Researcher: The target is the delta subunit of an archaeal 2-oxoglutarate oxidoreductase, or possibly one domain of it. Its site spans helices and neighbouring loops.

The target sequence: MSLNQQTQVSTRGKKSFEVLVIKDRCKECSLCIELCPPKILERDSSYNRFGYRPTRVTDNSKCVGCRICEYACPEFAIFVKEVKQ

The starting nanobody, numbered sequentially rather than by an antibody scheme: EVQLVESGGGLVQPGGSLRLSCAASGVTGYVYVAGWFRQAPGKGREFVATHIDYDGSERTNYADSVKGRFTISRDNAGNSVYLQMNSLRAEDTAVYYCLFNIEDEDEEGYFYDYWGQGTQVTVSS

Predicted starting complex, target first:
Amino acid sequence: MSLNQQTQVSTRGKKSFEVLVIKDRCKECSLCIELCPPKILERDSSYNRFGYRPTRVTDNSKCVGCRICEYACPEFAIFVKEVKQ
Amino acid sequence: EVQLVESGGGLVQPGGSLRLSCAASGVTGYVYVAGWFRQAPGKGREFVATHIDYDGSERTNYADSVKGRFTISRDNAGNSVYLQMNSLRAEDTAVYYCLFNIEDEDEEGYFYDYWGQGTQVTVSS
């Protein structure tokens, strides 16, 4: 990864992404946590209604928008959205 | 244009082995994730394995259903990914798709997902 001259020429702000967790769907499998390249997901200290500790986002500003967590979740509990500017 | 070419699928008996390959061409940015997903008829897409190379560290991850039987690897250039599948079971029957997640060469922090067209794996006696 380099600070390519294109970043300076673009004049557009960096795209932002939001990771959304539907906490009551999460069953604590940890797959999204293991797969996140910048490692911005962790197990919440709190429990959902069904006794699982769901995934929480530690630093949403570092999400790279790869959607791997979304693709891999067997419970459809986590999604990535682009934030409009 | 990034293009992904999958190969190595086929028909195999239970207990057999296959090696899937996925070669990416046209890659101009850094490949952070290379991996495999699969989809059986009438079912949703399922994670199989990934190789992650991000911020100076490498990790591999496997779905529980394939741990100990499947091994993911990448070549030294990182533009090809492989899935060695041993001790195959009927439940492994699916179309296998490779996934590359590639950072944009010109825009730091922008990542793009590229999917292959899929290769059929059929485990049947």

How do they meet?

Modeller: All structures and binding outcomes here come from computation, not measurement. The binder's framework residues F37, F47, N61 and W115 cover a helical patch comprising target L31, L35, Y71 and A72. CDR1 touches target I68, CDR2 lies along target E34 to K39, and CDR3 reaches target K15, V64, C66, I68 and Y71. Each step changes the baseline, the best binder so far.

Researcher: Does I52V+R59H weaken or strengthen the grip?

Modeller: It greatly weakens the predicted grip. In CDR2, I52 packs against target L35 and P37, while R59 hydrogen-bonds to the backbone of target E34 and C36. Both replacements are shorter and may fall out of reach, but the variant has no reliable pose to inspect.

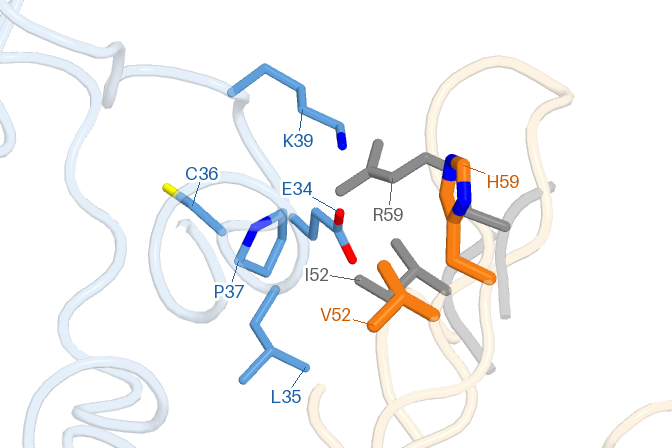
Binder I52V+R59H near target E34 to P37 and K39, with old side chains gray, new ones orange and target residues blue. Only one of the repeated predictions is pictured each time, with dashes for its possible hydrogen bonds; some don't hold up in repeat predictions, and the text doesn't count them.

Researcher: Should D106N+G109D bind worse than the baseline?

Modeller: No, it should bind about the same. In CDR3, D109 forms a salt bridge with target K14, which glycine only grazes, and N106 brushes target R12. An exposed charge pair may gain little over contact with water. The baseline stays.

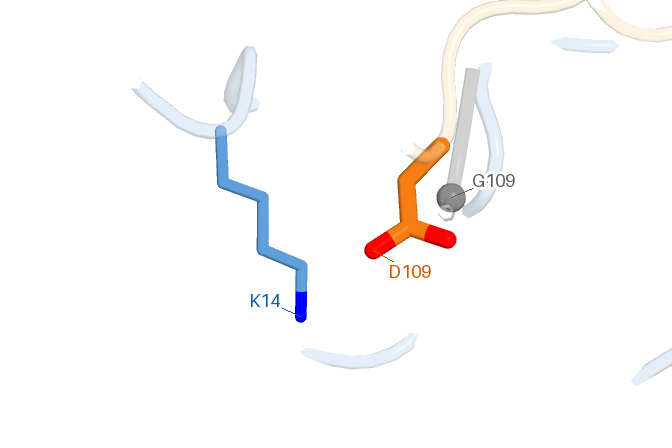
Binder G109D beside target K14.

Researcher: In which direction does R59E+D113F push binding?

Modeller: Sharply downward in the prediction, with no dependable pose. R59 sits near the like-charged target K39, so glutamate looks attractive, but it cannot donate arginine's hydrogen bonds. Phenylalanine likewise cannot keep the hydrogen bond from CDR3's D113 to target Y71. Either loss could matter.

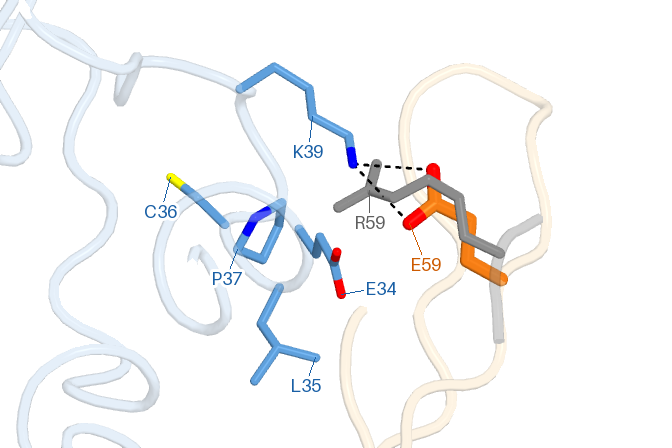
Binder R59E with target E34 to P37 and K39.

Researcher: What does Y54I+Y110F do to the grip?

Modeller: The modelled grip is much weaker, and the placement is uncertain. CDR2's Y54 rests on target P37 and P38, and CDR3's Y110 on target K15. Aromatic rings stack well on prolines, so losing that ring may matter more than losing Y110's hydroxyl.

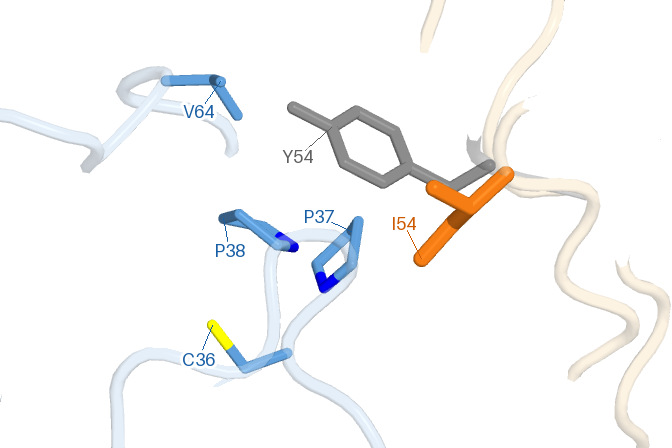
Binder Y54I laid onto the earlier pose, near target C36, P37, P38 and V64.

Researcher: Should R59K+L99Y bind worse?

Modeller: Yes, it is expected to bind far worse, and no clear pose emerges. Lysine keeps the charge but lacks arginine's forked hydrogen-bonding group. CDR3's L99 nestles against target I68 and Y71, where tyrosine may be too bulky.

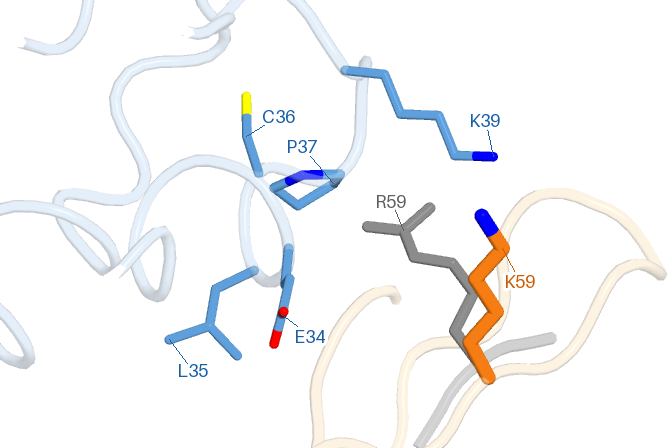
Binder R59K laid onto the earlier pose, near target E34 to P37 and K39.

Researcher: Which way does Y54M+R59K move binding?

Modeller: Steeply down, by prediction, without a trustworthy pose. Lysine now fares poorly with L99 intact, although methionine also removes the ring lying on the target prolines, so the blame remains divided.

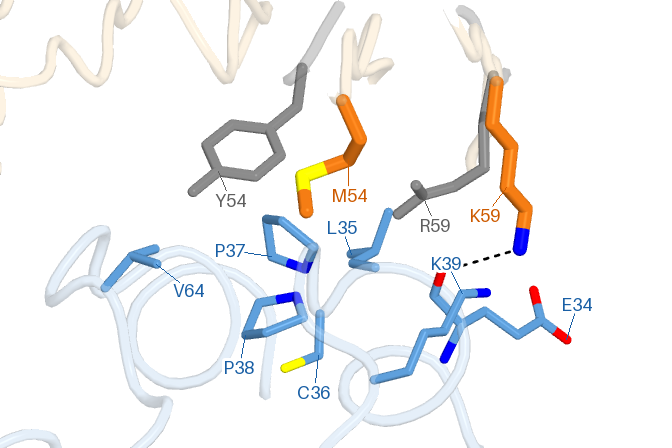
Binder Y54M+R59K with target E34 to K39 and V64.

Researcher: Does Y54M+G109W tighten or loosen the hold?

Modeller: It loosens the predicted hold, though less severely. R59 is intact, yet the pose is still unsettled. Methionine may cover the prolines poorly, or tryptophan may disturb the loop near target K14, where glycine allows flexibility.

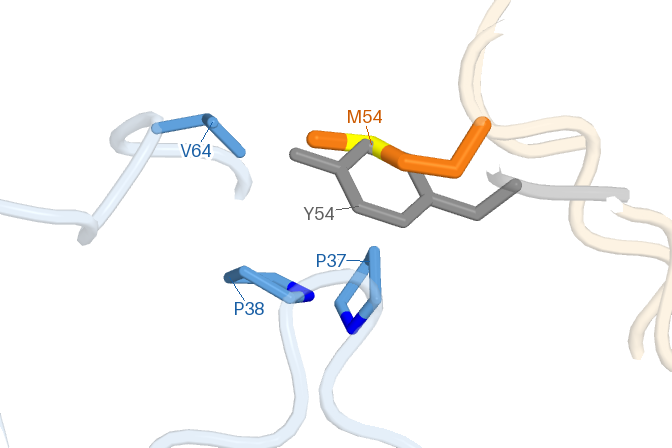
Binder Y54M near target P37, P38 and V64.

Researcher: Would R59V+D106Q fall below the baseline?

Modeller: Yes, far below in computed binding, with no convincing pose. D106 has no stable target contact, and changing it in the second step seems harmless. That points toward valine, which cannot donate side-chain hydrogen bonds to the target backbone.

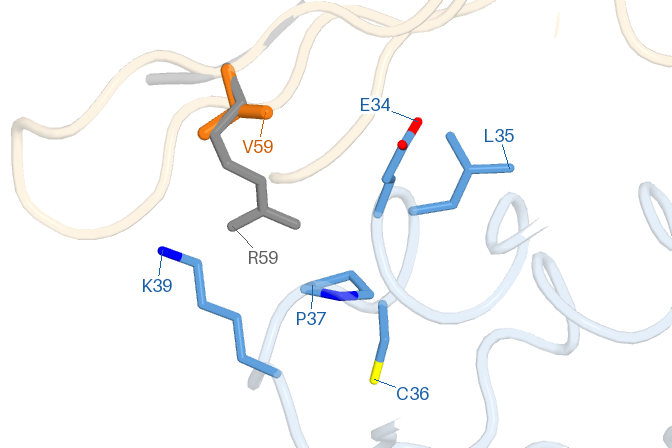
Binder R59V laid onto the earlier pose, near target E34 to P37 and K39.

Researcher: Where does Y32F+I52R take binding?

Modeller: Strongly downward, the prediction says, and the placement is unreliable. CDR1's Y32 makes no lasting target contact. The likelier cause is a long, charged arginine replacing I52 against the nonpolar target L35 and P37.

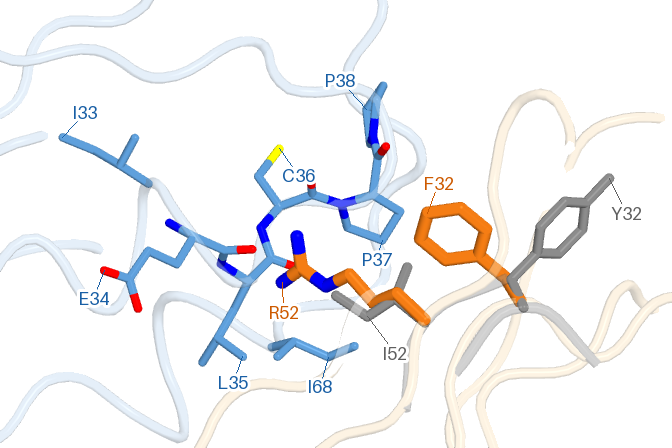
Binder Y32F+I52R laid onto the earlier pose, near target I33 to P38 and I68.

Researcher: Does Y54T+G109D strengthen or weaken the grip?

Modeller: It weakens the modelled grip. The pose shifts, and the small threonine keeps target P37 but loses P38. D109 again pairs with target K14, as in the neutral second step, so the missing ring is the more plausible cause.

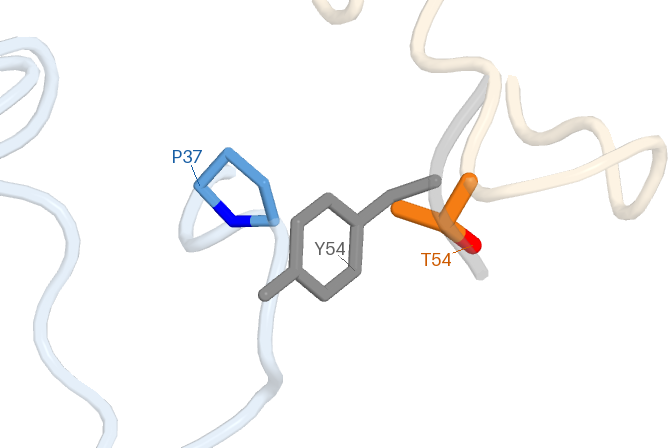
Binder Y54T beside target P37, with the old binder laid onto the new pose.

Researcher: Should R59T+L99A bind worse?

Modeller: Yes, much worse is the prediction, with no firm pose. Threonine is probably too short to reach R59's backbone partners, and alanine may leave a gap against target I68 and Y71.

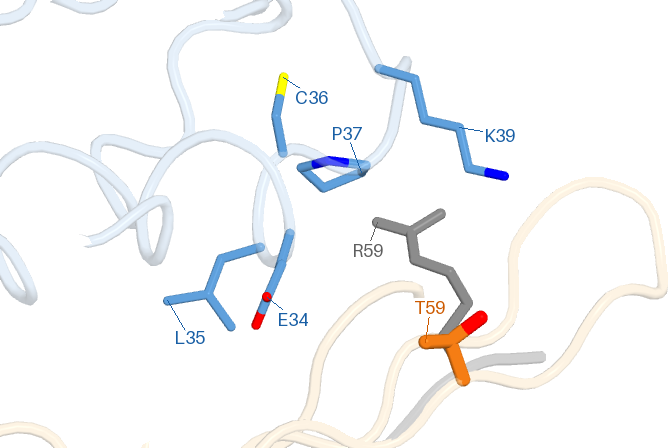
Binder R59T laid onto the earlier pose, near target E34 to P37 and K39.

Researcher: In which direction does N101L+F111Y push binding?

Modeller: Upward in the prediction, so this becomes the baseline. Both CDR3 positions keep their partners, L101 on target C66 and Y111 on target V64. The pose shifts, and binder V33 eases away from target I68. Leucine may suit the nonpolar cysteine better than asparagine does, but the contacts do not settle which change helps.

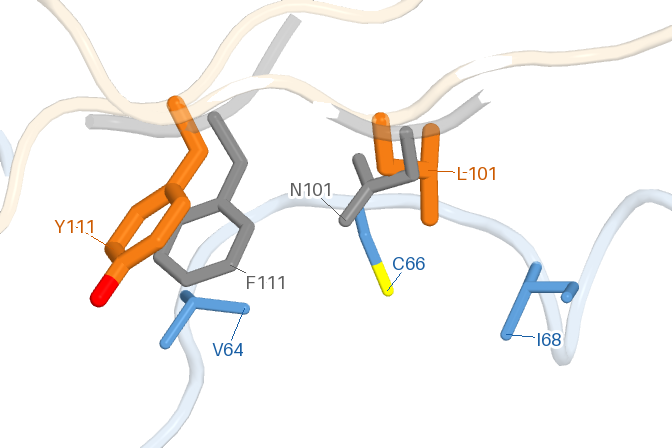
Binder N101L+F111Y with target V64, C66 and I68.

Researcher: Does V33M+R59Y weaken or strengthen that new baseline's grip?

Modeller: It weakens it greatly in the model, leaving the pose in doubt. CDR1's V33 only skims target P37 and I68, so methionine might fill space or crowd it. Tyrosine is unlikely to reproduce R59's backbone bonds.

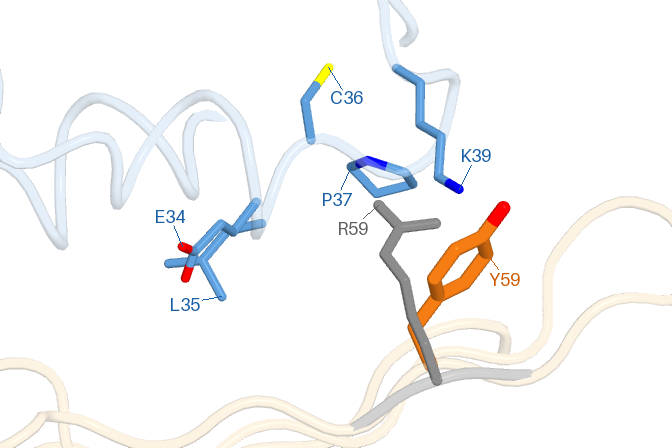
Binder R59Y laid onto the earlier pose, near target E34 to P37 and K39.

Researcher: Should Y54W+Y110E bind worse than the baseline?

Modeller: No, it should bind better, and both changes carry forward. W54 keeps the target prolines and adds target V64. The pose shifts, bringing binder V33 against target P37 and I68. By this stage Y110 lies along target T11 and G13 to K15, hydrogen-bonding to the backbone of the latter stretch, whereas E110 retains only packing on K14. The broader ring may outweigh that loss, though neither change is seen alone.

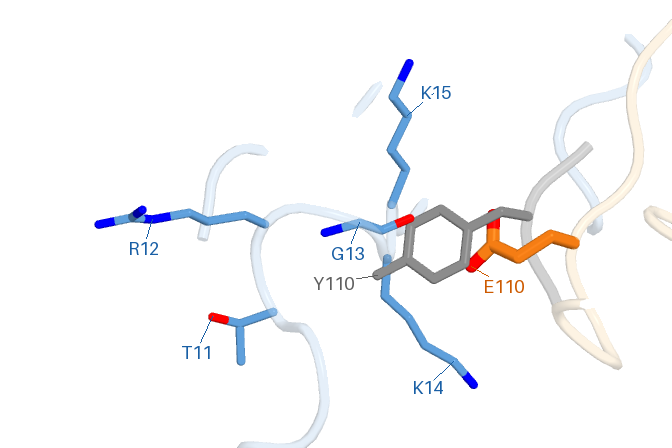
Binder Y110E alongside target T11 to K15.

Researcher: Which way does E107Y+D113T move binding?

Modeller: Up, as modelled, making this the baseline. In CDR3, E107 only grazes target K14, whereas Y107 lies against target R12, a natural partner for an aromatic ring. Binder E110 gains a salt bridge to R12 as well. T113 hydrogen-bonds to the backbone of target C66, replacing aspartate's bond to target Y71. Any of these could contribute.

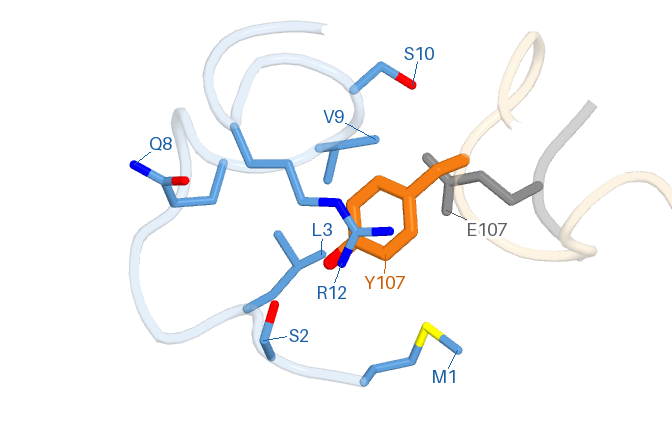
Binder E107Y near target R12, M1 to L3 and Q8 to S10.

Researcher: What does W54F+L99T do to the hold?

Modeller: It greatly loosens the predicted hold. F54 keeps the target prolines but loses V64, and the smaller, polar T99 loses target I68 and Y71. Binder L101 picks up target P37, apparently too little to offset the lost nonpolar packing.

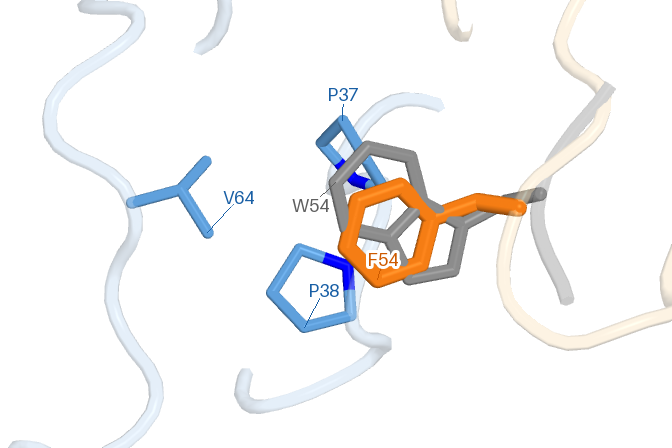
Binder W54F with target P37, P38 and V64.

Researcher: Would R59F+E108K bind worse?

Modeller: Yes, it is expected to bind far worse. F59 still touches target K39, but the backbone bonds to target E34 and C36 vanish, and binder F47 loses target A72. CDR3 position 108 has no stable contact before or after, which suggests those hydrogen bonds matter more than relieving repulsion from K39.

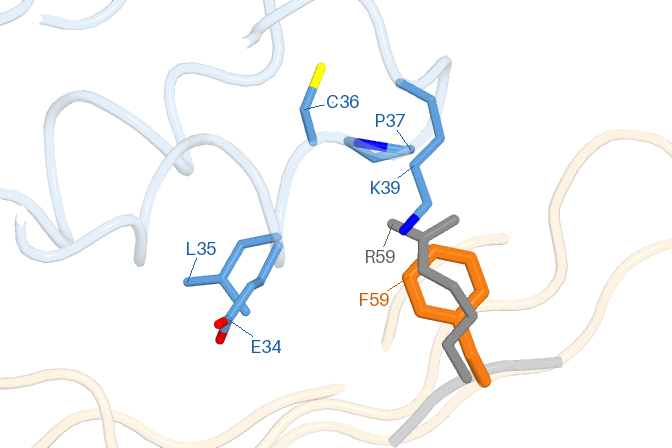
Binder R59F with target E34 to P37 and K39.

Researcher: Where does T50D+Y107N push binding?

Modeller: Nowhere much; predicted binding stays put, and so does the baseline. CDR2's T50 packs on target L35, which D50 hardly reaches. N107 leaves target R12, the salt bridge from binder E110 disappears, and binder F47 loses target A72. The contacts do not explain why this costs so little, but Y107 appears dispensable.

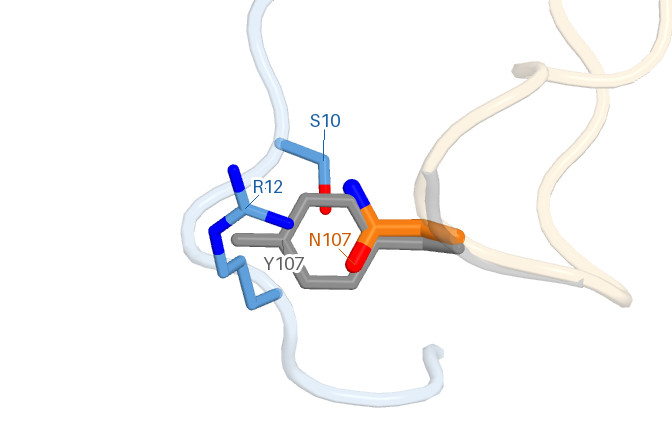
Binder Y107N near target S10 and R12, with the old binder laid onto the new pose.

Researcher: Which design comes out best overall?

Modeller: The one carrying Y54W+N101L+E107Y+Y110E+F111Y+D113T. It is predicted to bind far better than the start, with a confidently modelled interface.

Its sequence: EVQLVESGGGLVQPGGSLRLSCAASGVTGYVYVAGWFRQAPGKGREFVATHIDWDGSERTNYADSVKGRFTISRDNAGNSVYLQMNSLRAEDTAVYYCLFLIEDEDYEGEYYTYWGQGTQVTVSS

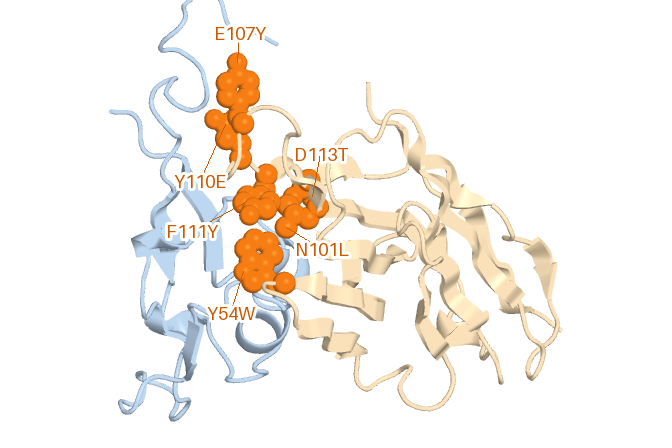
The whole final complex, with the target pale blue, the binder pale orange and side chains that differ from the start as orange spheres.

Researcher: What does this target want from a binder?

Modeller: The predictions favor arginine at binder position 59, bonding to the backbone of target E34 and C36. Every variant replacing it fares far worse, though each carries another change too. They also favor a large aromatic at 54, with tryptophan spanning target P37, P38 and V64, and medium nonpolar side chains at 52 and 99, against target L35 and P37 and target I68 and Y71 respectively. Binder F37, F47 and W115 cover the helical patch, but their importance is untested.

In CDR3, the favored combination places L101 and T113 at target C66 and Y111 on target V64. Target R12 meets binder Y107, E110 and, through a hydrogen bond, Y112, but the ring contact and salt bridge seem optional, as does a salt bridge to target K14. The predictions argue against replacing R59, even with lysine, giving up the large ring at 54, shortening I52 or giving it a charge, and making L99 smaller or bulkier.